# Mutations in a minibinder against an actinomycete thioesterase

The starting design was a 92-residue minibinder that laid two helices against its target, a thioesterase from Actinomycetes.

Target sequence: MDAMGMEVTQYGPDCTSITMPLEGNTQRIGILHGGASAALAETAGSLAAGAHAYSVGGPDAYVVGVELSISHLRAGTKGPITATTRAAHLGGSSTVHLVSITDGDERLIGTARISNRVLKRR

Starting design: SEAARQEMERQIREFASEALKLFAATRALAAAKGKPPETDGYREMVGKFQETMEIAIKKVKEGTATPEEIARILQEARVEIRALFDKAMAEL

This is the structural model for those sequences.
């Protein structure tokens, strides 16, 4: 995560955006690693879900990731890479976010669906 | 003013990006030790981050804050988050 160079550019329960450079996140020949894409999407979804959890449950509320589904649509060959969330469901006990993953030309290179469970600290 | 709002938003983005690095470091140590990262310190650290973000963003949106006030809120949170990060790392 830290070595991936992630930067938060938007934060909220509906829309959270995180960028990372292409450099340092490639497999070989300069192509974005699919695992790095998934990590970026999961991070964005977790932050968005966490923002929602706080708004409904206060400081004792937190989220646990339940499911990540990702489709890689196009090779990532130009950075920065951006994951941007949109909430499909913001519930009292669960969230679902859709995530668009775009390259440096704002082309859609992947899409994800992320679910989280909202829990309370004891 | 627009310049003040943009500066406050920049400060908030920078704070969030810094917090992500601490979350990542904690999760990396947990993974290296074969442990779940969700210690009391880790959960408290994430909670403080979320609280701070909601407060700061609300103040900017309401138009009730200055860049100096946002900087103070974020700096106080950084101190607390560092202590909670140290706690989380010690618990692992």
């Amino acid at each position: 995560m830290d070595a991936m160079g992630m930067e938060v550019t938007q934060y909220g329960p509906d829309c959270t955006s995180i960028t990372m450079p292409l450099e340092g996140n490639t497999q070989r020949i300069g192509i974005l690693h699919g695992g790095a894409s998934a990590a970026l999407a999961e991070t964005a979804g977790s932050l968005a879900a966490g923002a929602h959890a706080y708004s409904v449950g206060g400081p004792d509320a937190y989220v646990v990731g339940v499911e990540l589904s990702i489709s890689h649509l196009r090779a990532g060959t130009k950075g920065p890479i951006t994951a941007t969330t949109r909430a499909a469901h913001l519930g009292g006990s669960s969230t679902v976010h859709l995530v668009s993953i775009t390259d440096g030309d704002e082309r859609l290179i992947g899409t994800a669906r992320i679910s989280n469970r909202v829990l309370k600290r004891r | 003013s627009e310049a003040a709002r943009q500066e406050m938003e920049r400060q908030i983005r920078e704070f969030a990006s810094e917090a992500l690095k601490l979350f990542a470091a904690t999760r990396a140590l947990a993974a290296a030790k074969g442990k779940p990262p969700e210690t009391d310190g880790y959960r408290e650290m994430v909670g403080k981050f979320q609280e701070t973000m909601e407060i700061a963003i609300k103040k900017v949106k309401e138009g009730t804050a200055t860049p100096e006030e946002i900087a103070r809120i974020l700096q106080e949170a950084r101190v607390e988050i560092r202590a909670l990060f140290d706690k989380a790392m010690a618990e692992l």

The binder's first helix followed the beginning of the target chain, with R13, A16, S17, K21 and A24 meeting target T9, V8, E7, D2 and M1, respectively. Binder L20 nestled among target M6, V8, I18 and T43. On the second helix, F49 and M53 rested against target Y11, while Q50, E51 and E54 gathered around target Y54, and R43 reached target R121.

All structures and outcomes described here were computed, and none was verified by measurement. Each candidate was compared with its parent, the best design up to that point.

## K to E at position 21

Binding was evaluated for K to E at position 21, which was predicted to hurt it badly. Binder K21 had lain against target D2, whereas the glutamate met target A3, and binder S17 lost contact with target E7. Placing a negative charge near an aspartate probably turned attraction into repulsion. The parent was kept.

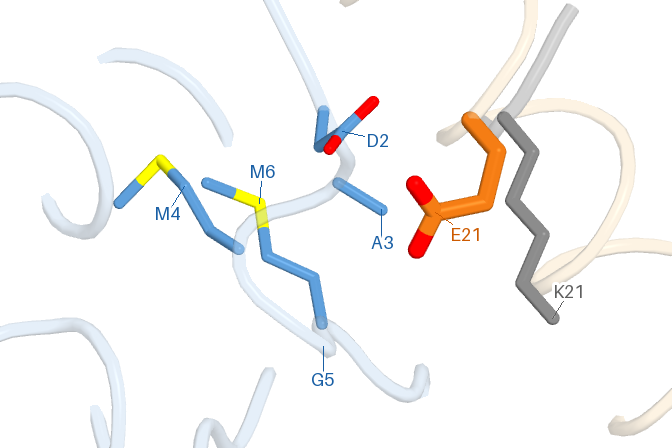
K to E at position 21, with the old side chain in gray, the new one in orange and target D2, A3, M4, G5 and M6 in blue. Each close-up shows one of several predicted models, with close polar atoms joined by dashes; the text counts only contacts that most of the models share.

## A to V at position 16

With A to V at position 16 in place, predicted binding fell sharply. Binder A16 had sat against V8 on a target strand, and the candidate could not be placed reliably on the target. A branched side chain may have been too bulky for this close approach, though no dependable structure showed it. Alanine stayed.

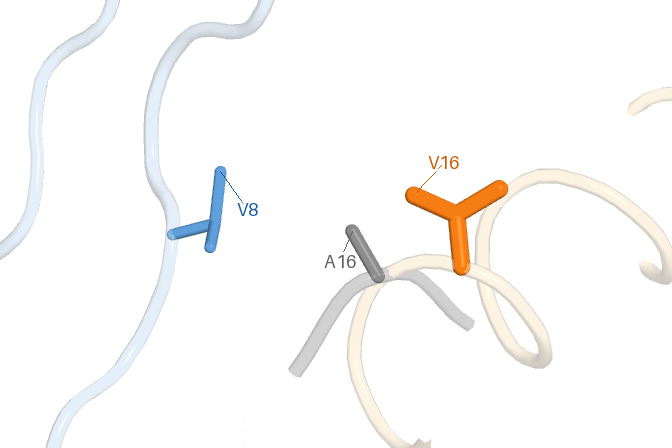
A to V at position 16, shown with target V8.

## E to I at position 54

The candidate with E to I at position 54 looked like a step backward in the predictions. Both side chains leaned on Y54 in a target helix, so the contacts did not explain the loss. This position may prefer a polar residue or one without a branch near the backbone. The mutation was dropped.

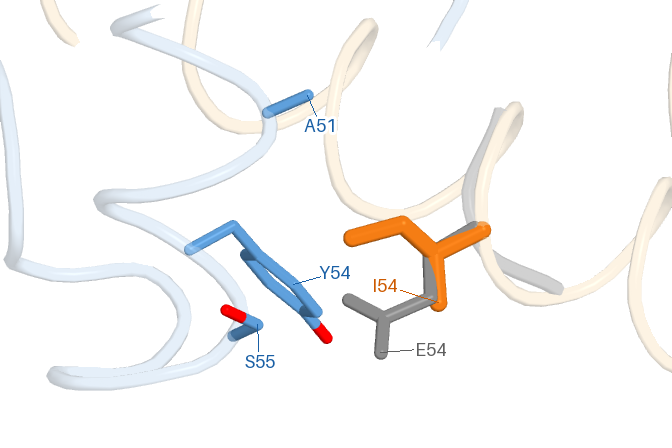
E to I at position 54, shown with target A51, Y54 and S55.

## A to L at position 24

The variant with A to L at position 24 was predicted to bind much more strongly. On the first helix, binder A24 had touched target M1, while leucine only grazed target M1 and M6. A larger nonpolar group might help cover these methionines, but such light contact did not account for so large a gain. This candidate became the parent.

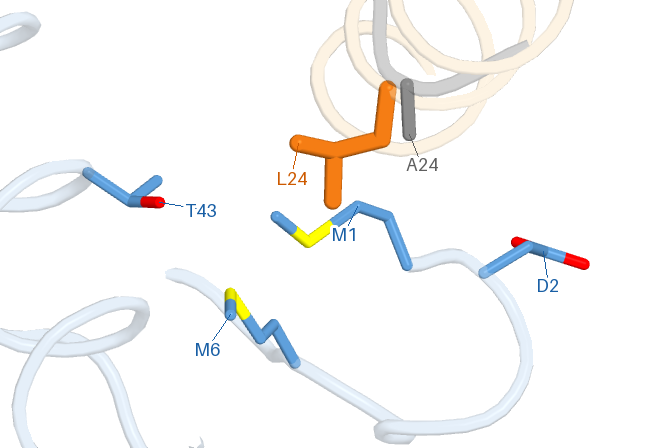
A to L at position 24, shown with target M1, D2, M6 and T43.

## S to T at position 17

The computed effect of S to T at position 17, judged against the parent, was neutral. Threonine gave up serine's hydrogen bond to target E7, but stayed against that residue and preserved the bond to the backbone of target V8. The backbone bond was plausibly the more important of the two. The parent retained serine.

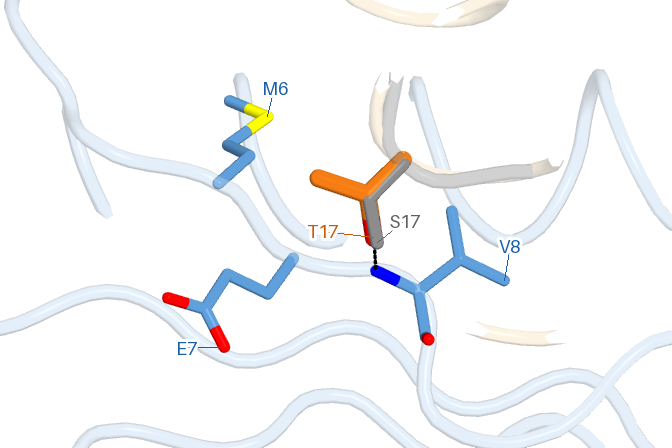
S to T at position 17, shown with target M6, E7 and V8.

## Q to E at position 50

Q to E at position 50 yielded a binder predicted to hold the target more loosely. Glutamine had formed a hydrogen bond to the backbone of target G50. Glutamate remained against target G50 and Y54 without that bond, presumably because it cannot donate hydrogen to a carbonyl. New contacts from binder F23 to target L47 and from binder R43 to target Y62 apparently did not compensate, and the mutation was set aside.

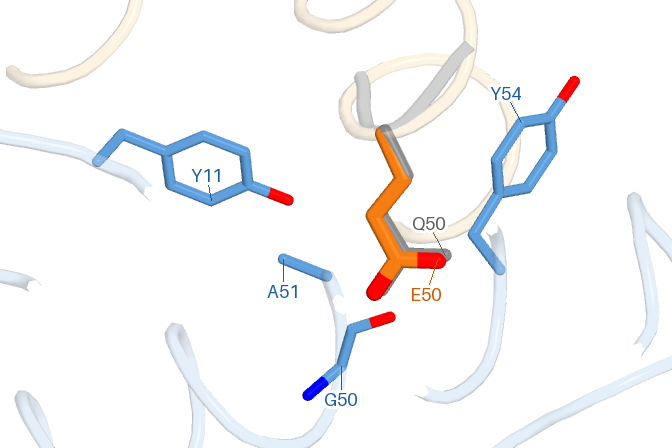
Q to E at position 50, shown with target Y11, G50, A51 and Y54.

## K to N at position 21 and Q to T at position 50

Binding was evaluated for K to N at position 21 with Q to T at position 50, a pair predicted to weaken it greatly. Binder N21 exchanged lysine's light contacts with target D2 and E7 for a hydrogen bond to the backbone of target A3. Binder T50 still touched target Y54 but lacked the bond to target G50. The whole binder shifted, bringing its L24 against target M6 and taking its R43 away from target R121. Neither mutation could be blamed alone, and neither was kept.

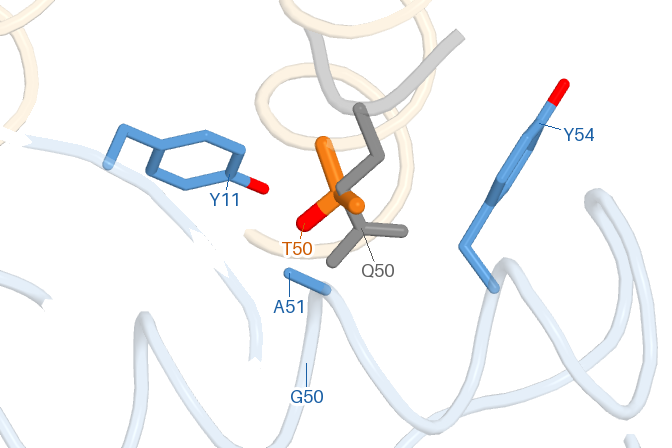
Q to T at position 50, shown with target Y11, G50, A51 and Y54.

## E to H at position 54

With E to H at position 54 in place, modelled binding rose. Histidine lay against target Y54 as glutamate had, and its flat, polar ring may suit a tyrosine better than either glutamate or isoleucine. Elsewhere, binder R43 gained contact with target Y62, and its charge no longer crowded that of target R121. The new parent carried L24 and H54.

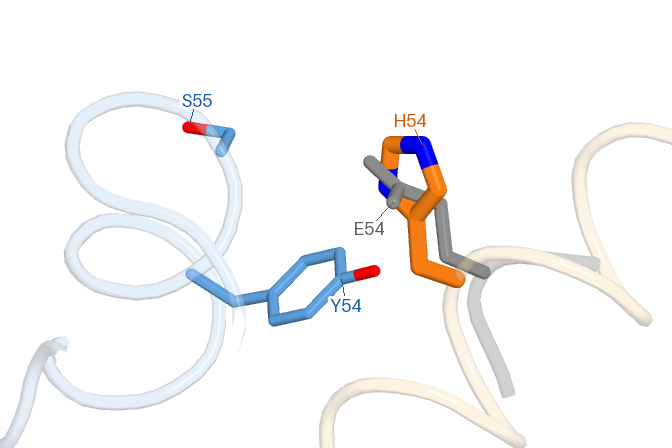
E to H at position 54, shown with target Y54 and S55.

## S to T at position 17 and R to L at position 43

The candidate combining S to T at position 17 with R to L at position 43 looked like an improvement in predicted binding. Binder T17 again kept the hydrogen bond to target V8 and lost the one to target E7. Binder L43 lay against target Y62 and R121, without the backbone hydrogen bond that arginine had made to the latter. Binder E44 gained a salt bridge to target R121, and binder Q50 a hydrogen bond to the backbone of target A61.

Because threonine alone had been neutral in an earlier parent, leucine was the likelier source of the gain. Removing a positive charge may have made it easier for target R121 to pair with binder E44. Both mutations were carried forward.

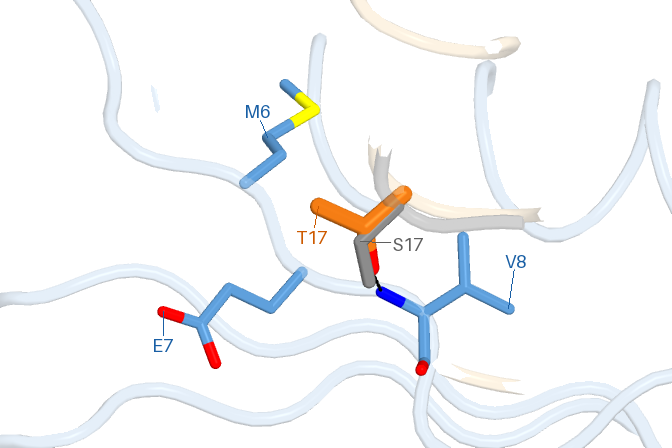
S to T at position 17, shown with target M6, E7 and V8.

## Q to H at position 50

The variant with Q to H at position 50 was expected to bind about as strongly as the parent. Histidine traded the hydrogen bond to target A61 for one to target Y11, kept contact with target G50 and Y54, and reached target L47 and A51. Binder H54 also gained contact with target A51 and a hydrogen bond to target S55. A richer set of contacts thus brought no clear benefit, and glutamine stayed.

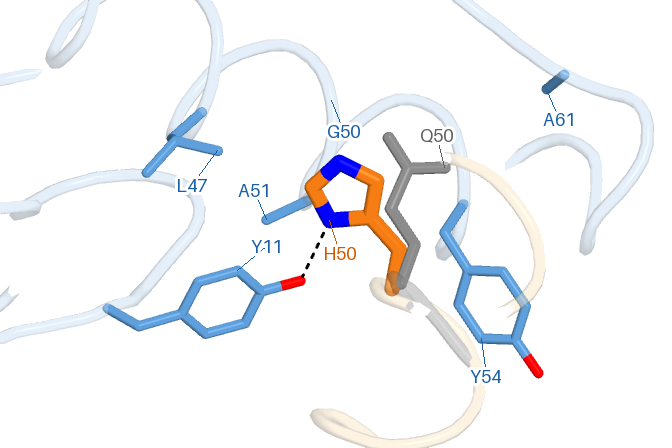
Q to H at position 50, shown with target Y11, L47, G50, A51, Y54 and A61.

## L to I at position 43

The predicted effect of L to I at position 43 on binding was neutral. Isoleucine met target Y62 and R121 as leucine had, suggesting that either nonpolar shape could serve. Binder Q50 lost its hydrogen bond to target A61 at no evident cost. Leucine was retained.

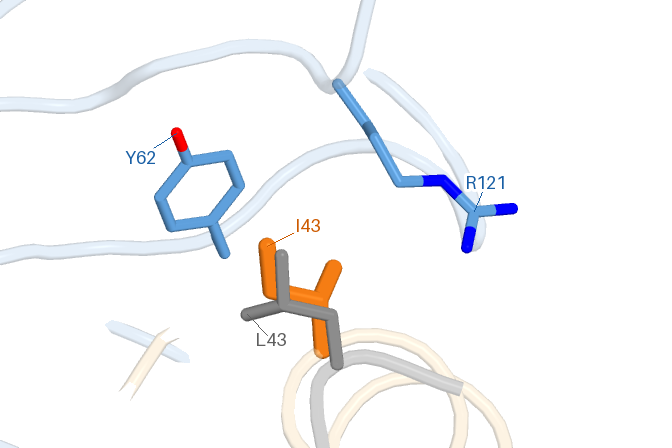
L to I at position 43, shown with target Y62 and R121.

## S to G at position 1

S to G at position 1 yielded a binder computed to be equivalent to the parent. This residue lay in a loop at the start of the binder, where neither serine nor glycine made lasting contact with the target. The parent was unchanged.

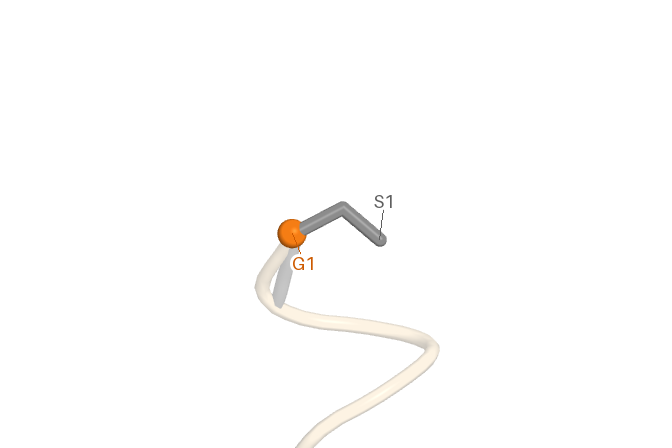
S to G at position 1, with no target residue near enough to be drawn.

## Q to N at position 50 and I to Q at position 57

Binding was evaluated for Q to N at position 50 with I to Q at position 57, which together were predicted neither to help nor to hurt. Binder N50 formed hydrogen bonds to target Y11 and the backbone of target G50, replacing the bond to target A61. Binder I57 had only brushed target Y11, whereas glutamine bonded to its backbone. The new bonds may merely have repaid the cost of taking polar groups out of water, or the mutations may have offset each other. Neither was adopted.

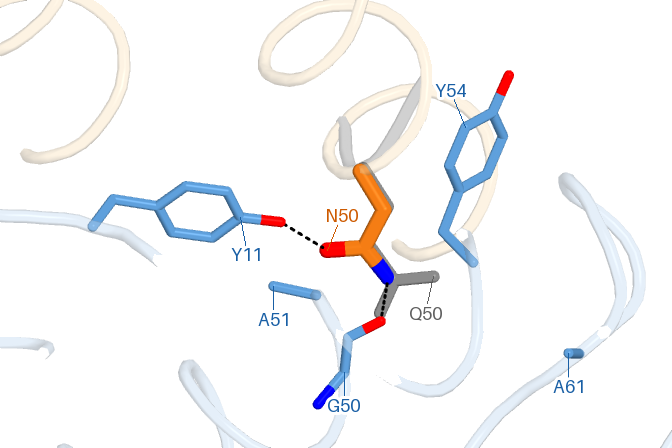
Q to N at position 50, shown with target Y11, G50, A51, Y54 and A61.

## T to V at position 17 and H to K at position 54

With T to V at position 17 and H to K at position 54 in place, predicted binding fell steeply. No trustworthy arrangement of the complex emerged. Valine lacks the hydroxyl that probably tied binder T17 to the backbone of target V8, and lysine lacks the ring that had rested on target Y54. Either loss or both could have mattered, and the pair was discarded.

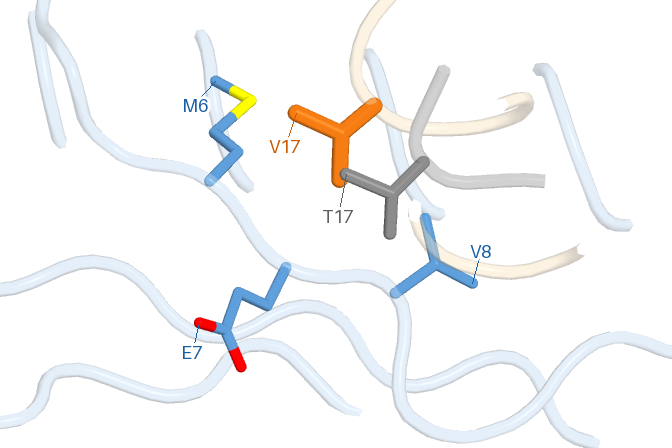
T to V at position 17, shown with target M6, E7 and V8.

## E to Q at position 51

The candidate with E to Q at position 51 looked level with the parent in the predictions. Both side chains touched target Y54, so the negative charge seemed unnecessary for that contact. The bond from binder Q50 to target A61 again disappeared without apparent penalty. Glutamate was kept.

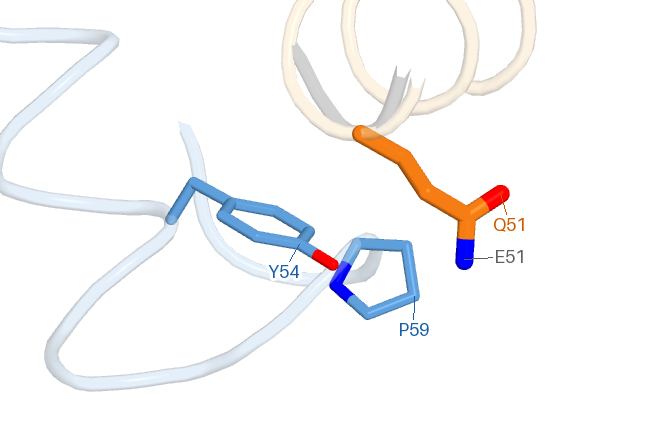
E to Q at position 51, shown with target Y54 and P59.

## T to W at position 17

The variant with T to W at position 17 was predicted to bind far less strongly. Tryptophan lay against target M6 and E7, and its hydrogen bond went to the backbone of target M6 instead of V8. Binder L20 also lost contact with target V8, and binder Q50 lost its bond to target A61. The large ring probably disturbed the close fit of helix against strand. Threonine stayed.

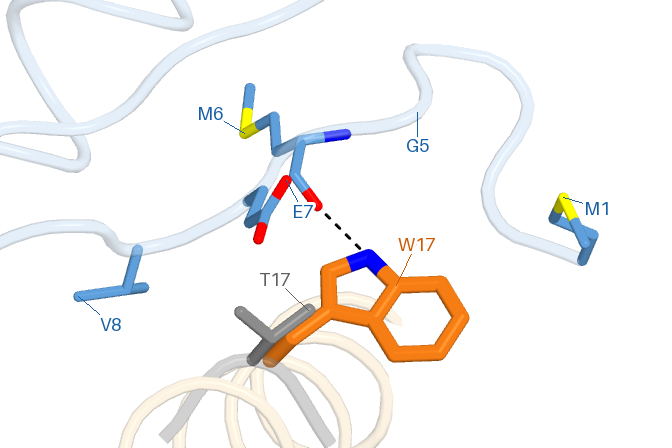
T to W at position 17, shown with target M1, G5, M6, E7 and V8.

## K to R at position 21 and E to I at position 38

The modelled effect of K to R at position 21 with E to I at position 38 was neutral. Arginine preserved the salt bridge that the parent's lysine made with target D2, consistent with a preference for positive charge there. Position 38, in a binder loop, only skimmed target Y62 and V64 with either side chain. Binder Q50 lost its bond to target A61. Neither mutation was carried forward.

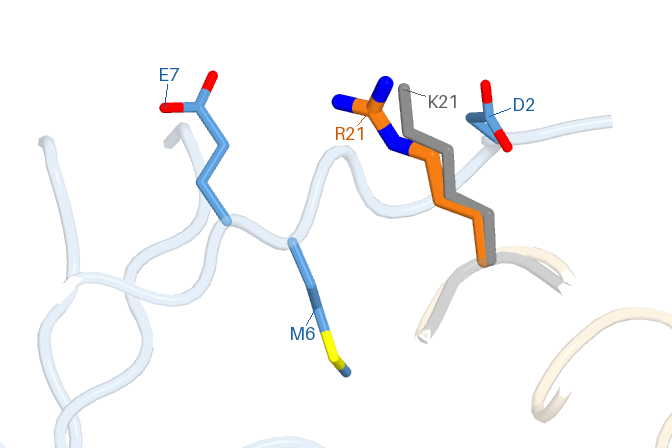
K to R at position 21, shown with target D2, M6 and E7.

## The resulting design and what the target wants

The best design overall carried S to T at position 17, A to L at position 24, R to L at position 43 and E to H at position 54. Its interface was modelled with confidence, and it was predicted to bind far better than the starting design.

Final design: SEAARQEMERQIREFATEALKLFLATRALAAAKGKPPETDGYLEMVGKFQETMHIAIKKVKEGTATPEEIARILQEARVEIRALFDKAMAEL

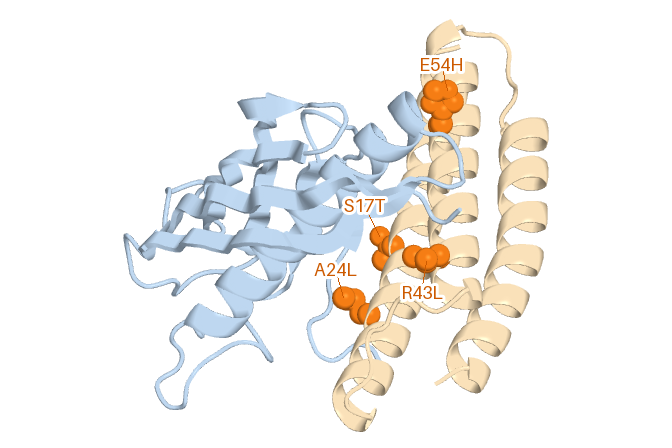
The whole final complex, with the target in pale blue, the binder in pale orange and the side chains that differ from the start as orange spheres.

Along the binder's first helix, the predictions favor a close fit to the target strand: alanine at position 16 against target V8, and serine or threonine at position 17 to bond with that residue's backbone. They favor a positive side chain at position 21, facing target D2, and leucine over alanine at position 24, despite its sparse contacts. Binder R13, L20, F49 and M53 also form part of the interface, though their preferences were not tested.

Along the second helix, the predictions favor leucine or isoleucine at position 43, beside target Y62 and R121, with binder E44 supplying the salt bridge. Around target Y54, they favor histidine at binder position 54 and a hydrogen bond donor such as glutamine or histidine at position 50, while position 51 accepts glutamate or glutamine.

The changes to avoid, on these predictions, are added bulk at position 16, a large ring at position 17, a negative charge at position 21 or 50, and isoleucine at position 54. Additional contacts alone are no assurance of better predicted binding.